The target was the glycine cleavage system H protein (lipoyl-binding domain) from Teredinibacter turnerae.

Target sequence: TVTIGITDHAQEALGDVVFVETPEVGSQVSAGEEAGVVESVKAASDIYSPVTGEVIAVNELLEEAPETVNESPYDEGWFFKVK

Starting nanobody, numbered sequentially along the chain: QVQLVESGGGLVQPGGSLRLSCAASGFSISSSSVRALGWFRQAPGQGLEAVAAIFLRRGKIYYADSVKGRFTISRDNSKNTLYLQMNSLRAEDTAVYYCAAMISDPDEEEHEYDYWGQGTLVTVSS

Co-folded model of the target and the binder:
Amino acid sequence: TVTIGITDHAQEALGDVVFVETPEVGSQVSAGEEAGVVESVKAASDIYSPVTGEVIAVNELLEEAPETVNESPYDEGWFFKVK
Amino acid sequence: QVQLVESGGGLVQPGGSLRLSCAASGFSISSSSVRALGWFRQAPGQGLEAVAAIFLRRGKIYYADSVKGRFTISRDNSKNTLYLQMNSLRAEDTAVYYCAAMISDPDEEEHEYDYWGQGTLVTVSS
Repeated sequence: TVTIGITDHAQEALGDVVFVETPEVGSQVSAGEEAGVVESVKAASDIYSPVTGEVIAVNELLEEAPETVNESPYDEGWFFKVK
Repeated sequence: QVQLVESGGGLVQPGGSLRLSCAASGFSISSSSVRALGWFRQAPGQGLEAVAAIFLRRGKIYYADSVKGRFTISRDNSKNTLYLQMNSLRAEDTAVYYCAAMISDPDEEEHEYDYWGQGTLVTVSS
């Protein structure tokens, strides 16, 4: 199981995150292909999956609290998990 | 040839209202390539602040906490125009207001607001 998120450097470069678009649970992602989007007050960045597999979880906290990506990019601010 | 032109700024008393317009040309604001349309402002001596934005892929709307409940962003696709309705204006809302568009290039992974209007001055003063 691989957990997908962004680095501390990447969240600093984006600024205040306002939306995260994740793939749906049960969908297939391919390594190196776009799987979602992070949108901030000043920019948008495409999310690429580092692995091929099935999405088994998405972080539903980010719908109400997208700033979690900025506050805790390595812990609570994860985007989705792939098997 | 992408162009954004703001209008509607002026002098207004505290508690008053203004409606800003942003007329777009050279592209359609309803095009699938438009990722976001937004209003920004810059007060004298301050940095640029995002005020409101429409994120078009999911139809989400953002407002800065300082304006939430007082400002409303909207658009009229038939007029190719973005609006900002500003109610209950305060002295701290005094700024030059800019509209901006984030238009997607399919060859890029990162997208920014690349197209900006010239700005319209809003002054809120007694």

Every structure and every effect on binding described here was predicted by computation, not measured.

The first trial combined K60M in CDR2 with H111F in CDR3, and predicted affinity for the target was reduced. In the starting design, our initial baseline, Lys60 lay against the target's Phe19. His111 rested on target Ala44, shared a main-chain hydrogen bond with it, and also hydrogen-bonded to target Asp46. A phenyl ring cannot offer that last bond, but the variant could not be placed reliably on the target, so the cause remained uncertain.

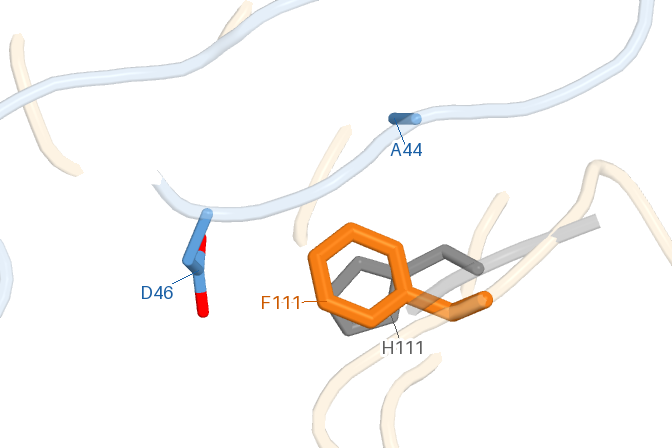
H111F is shown near target Ala44 and Asp46, with the old side chain in gray, the new one in orange and the target's residues in blue. Only one of the repeated predictions is pictured each time, with dashes for its possible hydrogen bonds; the description keeps to bonds found in a majority of the models.

With K60D and M102L, modelled binding moved downward from the baseline. Met102, in CDR3, had covered the target's Ala43 and Ala44. No dependable complex emerged, though branched leucine may have fitted those alanines less well, and aspartate at binder position 60 would have brought negative charge toward an already acidic face.

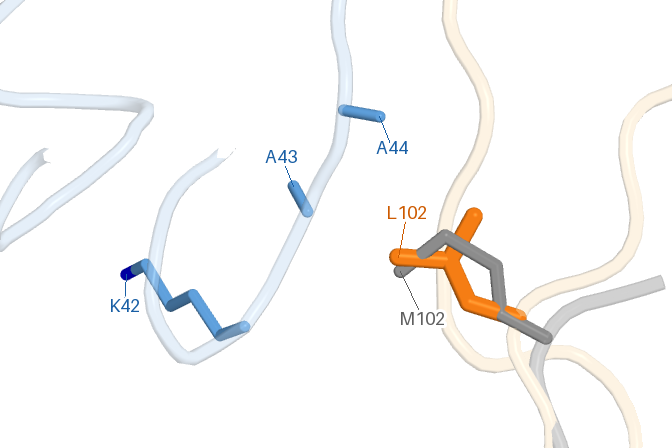
M102L is shown with target Lys42, Ala43 and Ala44.

Checked alone in silico, M102Q looked like a downgrade. Glutamine has roughly the reach of methionine but ends in a polar amide, for which the methyl groups of target Ala43 and Ala44 offer no partner. This suggested a preference for a nonpolar side chain, although there was no trustworthy structure to confirm it.

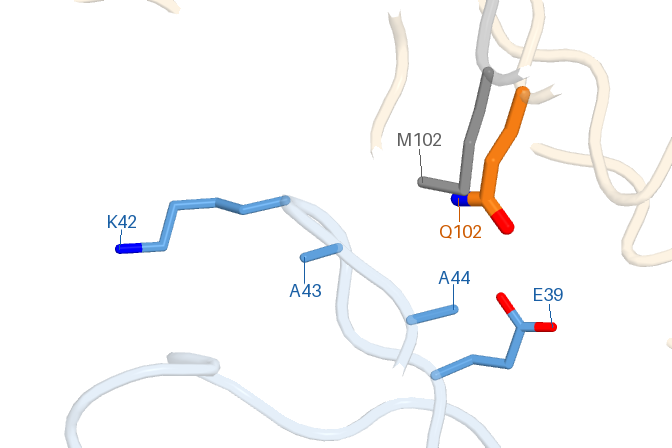
M102Q is shown with target Glu39, Lys42, Ala43 and Ala44.

After M102H and Y113T, the nanobody was predicted to hold the target more loosely than the baseline did. Tyr113, also in CDR3, had leaned against target Lys42, whose long aliphatic stem suits an aromatic ring. Threonine would probably cover less of it, and histidine would set a rigid, polar ring over the two target alanines. The variant's position was too uncertain to check either idea.

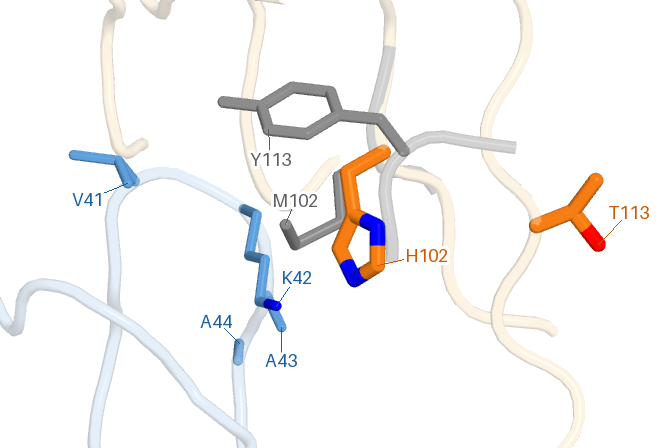
M102H and Y113T are laid onto the earlier design's pose, beside target Val41, Lys42, Ala43 and Ala44.

The next trial brought together Y62H, M102E and Y113I, and computed binding worsened. Tyr62 in CDR2 had sat against target Val18 and Val41, so three largely nonpolar contacts were altered at once, with a carboxylate now replacing methionine. No convincing bound arrangement was found, and the loss could not be assigned to any one substitution.

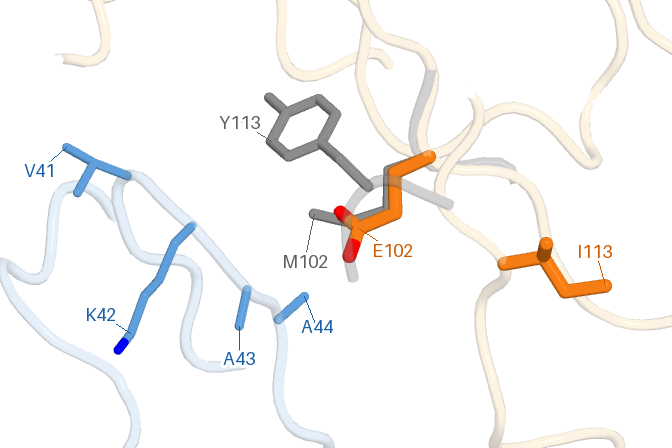
M102E and Y113I are laid onto the earlier design's pose, with target Val41 through Ala44.

Predicted affinity also fell after E109T, H111Y and Y113W. The binder's Glu109 and His111 had paired their main chains with target Asp46 and Ala44, respectively, holding CDR3 along a target strand, and Glu109 had also touched target Tyr48. Such pairing needs side chains that fit alongside it. Two larger rings and a branched threonine may have disturbed that fit, but the model gave no reliable geometry. The starting design remained the baseline.

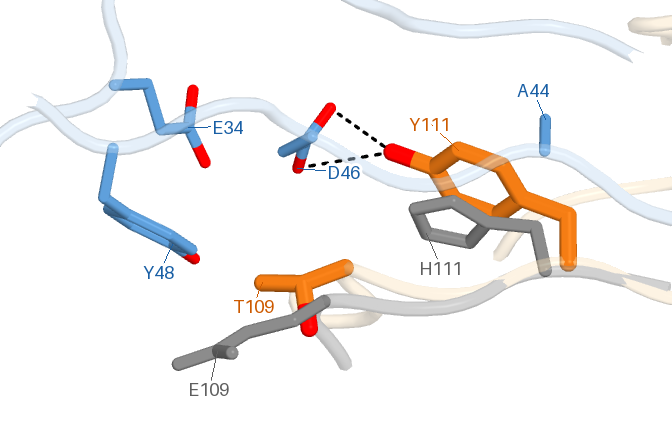
H111Y and E109T are shown with target Glu34, Ala44, Asp46 and Tyr48.

In the trial of E110F, in CDR3, modelled binding moved upward. Glu110 had made a hydrogen bond to target Ser45, whereas phenylalanine settled against Ala13 and Leu14 on a target helix and Ala43 in a nearby loop. Covering this hydrophobic patch apparently outweighed the loss of both the hydrogen bond and the packing of binder His111 on target Ala44. E110F was carried forward into the baseline.

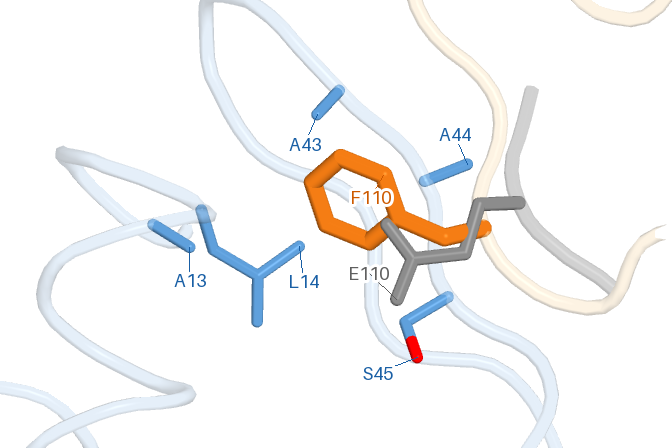
E110F is shown with target Ala13, Leu14, Ala43, Ala44 and Ser45.

The CDR2 pair F55G and I61Y looked like a severe downgrade in silico. Phe55 had spread over target Val18, Phe19 and Glu39, while Ile61 only grazed that same Phe19. Glycine removes the whole ring and makes the backbone more flexible, so it seemed the likelier cause. However, the variant had no well-defined placement, and the tyrosine could have contributed.

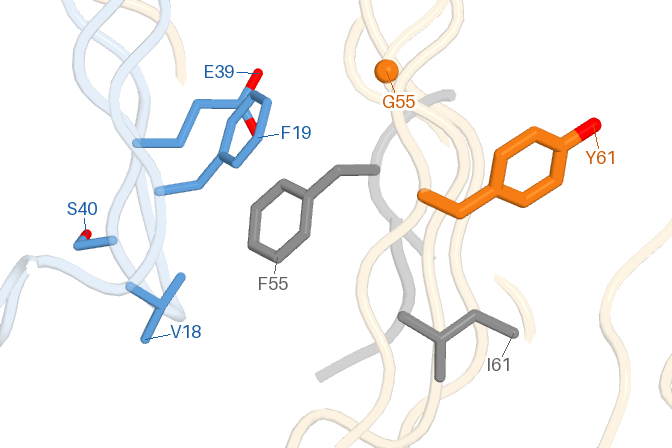
F55G and I61Y are shown with target Val18, Phe19, Glu39 and Ser40.

After I103F and E109Q, both in CDR3, the binder was expected to grip more tightly than the baseline. Gln109 kept the main-chain pairing with target Asp46 and the contact with target Tyr48, and it added a hydrogen bond to the Asp46 backbone. An amide can donate such a bond where a carboxylate cannot, and it also removes a negative charge beside an acidic residue. Neither isoleucine nor phenylalanine at binder position 103 touched the target consistently, but an indirect effect could not be excluded. Both substitutions joined the baseline.

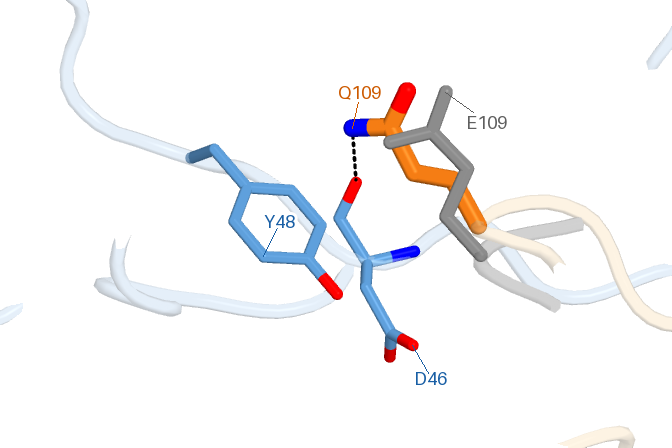
E109Q is shown with target Asp46 and Tyr48.

When F110Y and H111Y were tried together, predicted binding worsened. Tyr110 stayed on target Leu14 and Ala43 but traded its packing on Ala13 for a hydrogen bond to that residue's backbone. Tyr111 kept the bonds to target Ala44 and Asp46 and restored packing on the alanine, while binder Arg58 gained a salt bridge to target Glu21. These contacts did not readily explain the decline, though stripping water from a hydroxyl at the hydrophobic patch may have been costly. Neither substitution was kept.

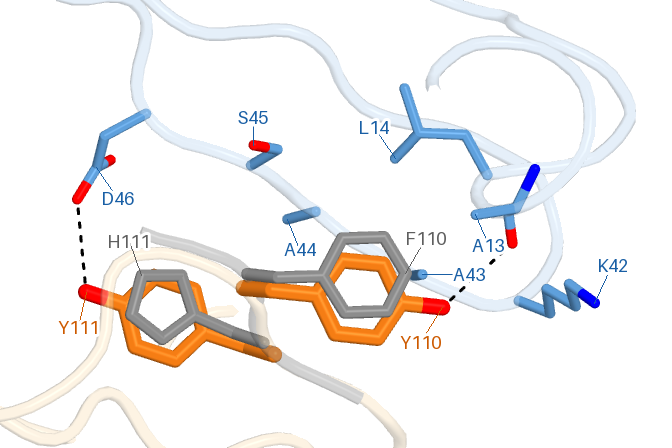
F110Y and H111Y are shown with target Ala13, Leu14 and Lys42 through Asp46.

Computed affinity after R58L, in CDR2, was essentially unchanged. In the baseline, Arg58 lay against target Glu21. Leucine kept that contact and reached target Glu39 too, and Arg35 in the binder's CDR1 came to rest on target Ala44. The positive charge at position 58 thus seemed dispensable, but the added packing brought no clear benefit, and the baseline stood.

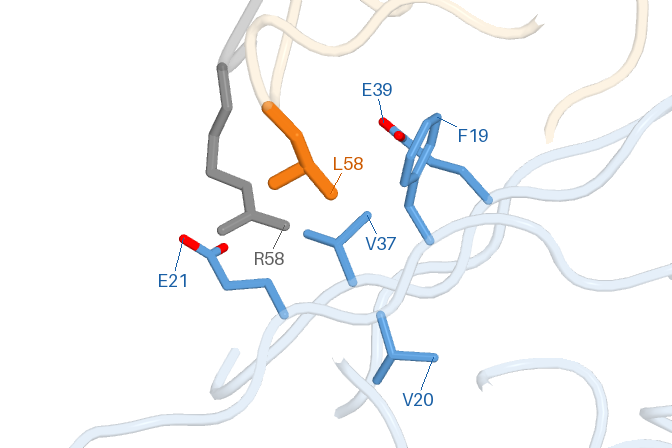
R58L is shown with target Phe19, Val20, Glu21, Val37 and Glu39.

Per the model, Y62I with H111I sent binding sharply downward. Isoleucine is hydrophobic, but it is short and branched near the backbone, so it may not have spanned target Val18 and Val41 as Tyr62 had. It could also have crowded the main-chain pairing of binder residue 111 with target Ala44. Without a credible structure for the variant, both remained conjecture.

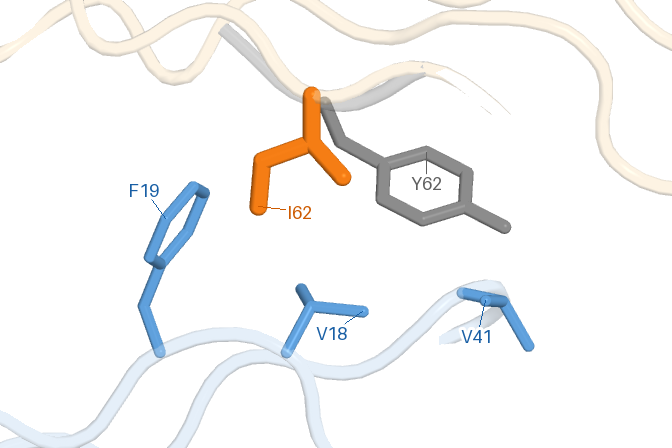
Y62I is laid onto the earlier design's pose, beside target Val18, Phe19 and Val41.

Tested by itself in silico, Y113W looked like a major downgrade. Tryptophan gave up the tyrosine's contact with target Lys42 and hydrogen-bonded to the backbone of target Val41. The effects spread along CDR3: Met102 came off target Ala44, and Gln109 lost both bonds to the backbone of target Asp46, while Gln109 and Phe110 picked up contacts with target Ser45. The larger ring appeared to have shifted the loop from its seat along the strand.

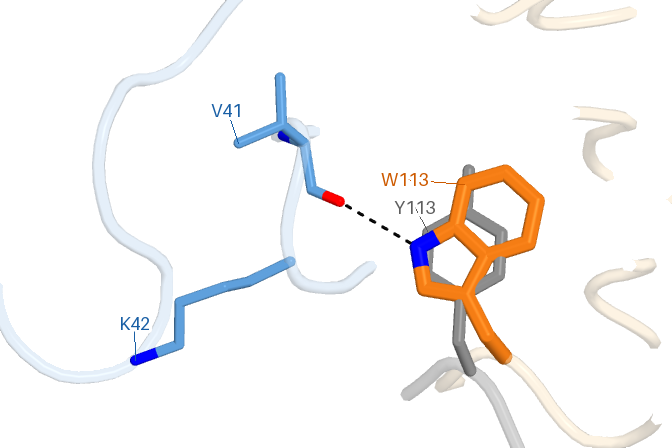
Y113W is shown with target Val41 and Lys42.

With H111N and Y113W together, the predicted hold was looser than the baseline's. Trp113 again exchanged target Lys42 for the Val41 backbone, with the same losses and gains along CDR3. Asn111 kept the main-chain bond to target Ala44 but lacked histidine's bond to target Asp46, and binder Arg35 gained contact with that alanine. The decline was milder than with Y113W alone, for reasons the contacts did not make clear.

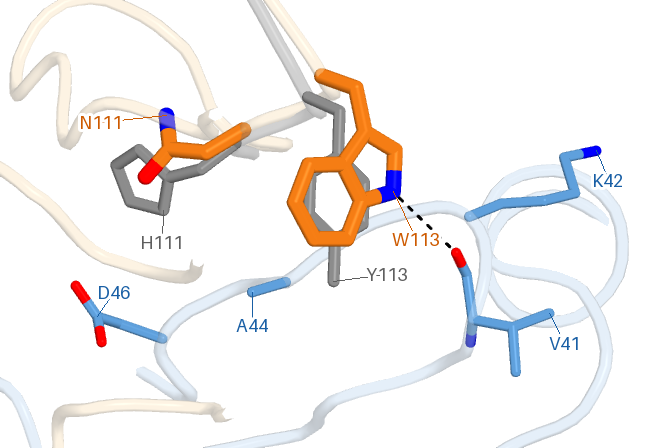
H111N and Y113W are shown with target Val41, Lys42, Ala44 and Asp46.

Another trial paired R58A with H111Y, and modelled binding worsened. Ala58 lost the contact with target Glu21 and only brushed target Glu39. Tyr111 kept its hydrogen bonds to target Ala44 and Asp46 and pressed against both, and binder Arg35 gained a salt bridge to target Glu39. Meanwhile Gln109 lost its side-chain bond to the target's Asp46 backbone and gained a bond from its own backbone to target Ser45. Either the trimmed side chain or the bulkier ring could have been responsible, and the baseline was retained.

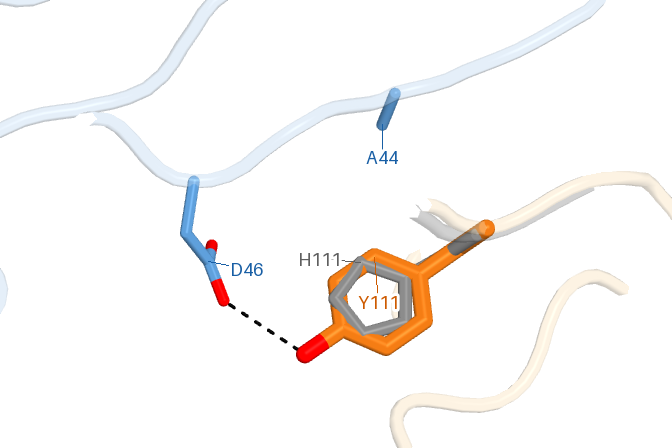
H111Y is shown with target Ala44 and Asp46.

Predicted affinity after R57K, R58L and H111M improved. In CDR2, Lys57 did what arginine had done in the baseline, forming salt bridges to target Glu34 and Asp46 and lying against target Val37. Leu58 extended the old contact with target Glu21 to Val37 and Glu39. Met111 kept the main-chain bond to target Ala44 and gave up the bond to target Asp46, which was evidently not essential. Elsewhere, binder Arg35 and Tyr62 gained packing on target Ala44 and Phe19, respectively, and the Gln109 backbone bonded to target Ser45. Since R58L alone had been about neutral, the gain probably needed at least one of the other two, perhaps because flexible side chains let the surfaces settle together. All three were kept.

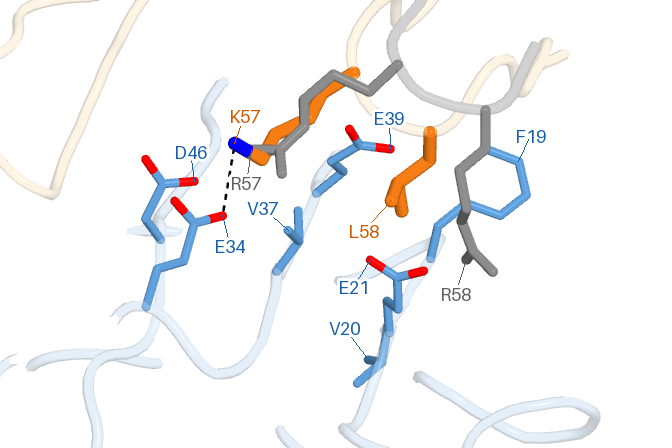
R57K and R58L are shown with target Phe19, Glu21, Glu34, Val37, Glu39 and Asp46.

The best design overall therefore carried R57K, R58L, I103F, E109Q, E110F and H111M. It was predicted to bind far better than the starting nanobody, with moderate confidence in the modelled interface.

Final sequence: QVQLVESGGGLVQPGGSLRLSCAASGFSISSSSVRALGWFRQAPGQGLEAVAAIFLKLGKIYYADSVKGRFTISRDNSKNTLYLQMNSLRAEDTAVYYCAAMFSDPDEQFMEYDYWGQGTLVTVSS

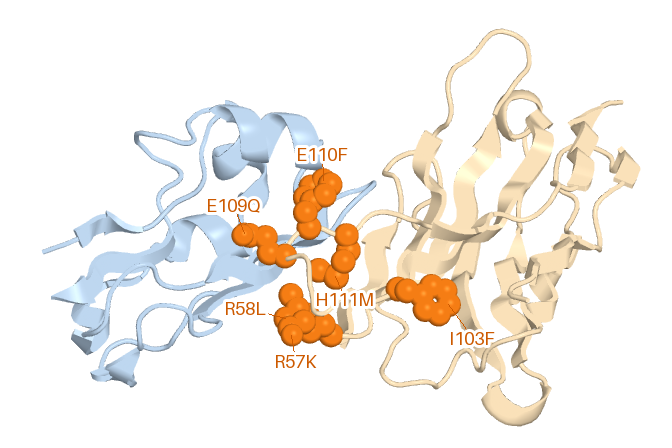
The whole final complex is shown with the target in pale blue, the binder in pale orange and the side chains that differ from the start as orange spheres.

For this target, the predictions favored a CDR3 whose backbone paired with target Ala44 and Asp46 through binder positions 111 and 109. The clearest single gain came from phenylalanine at 110, over the target's Ala13, Leu14 and Ala43. Methionine at 102 suited target Ala43 and Ala44, and tyrosine at 113 suited target Lys42. A neutral amide at 109 and a flexible methionine at 111 were also favored, though only in combinations. In CDR2, the preferred designs kept the aromatic Phe55 and Tyr62 on the patch formed by target Val18, Phe19 and Val41, with Lys60 alongside and either leucine or arginine at 58. Positive charges at binder positions 35 and 57 met the target's Asp46, with the latter also reaching Glu34.

The predictions argued most directly against tryptophan at binder position 113 and glutamine at 102. With less certainty, because these came in combinations, they disfavored the other replacements tried for Met102, smaller side chains at 55, 62 or 113, replacement of Lys60, alanine at 58, tyrosine at 110, and phenylalanine, tyrosine or isoleucine at 111. Overall, they favored covering the target's small hydrophobic patches while leaving the backbone pairing undisturbed.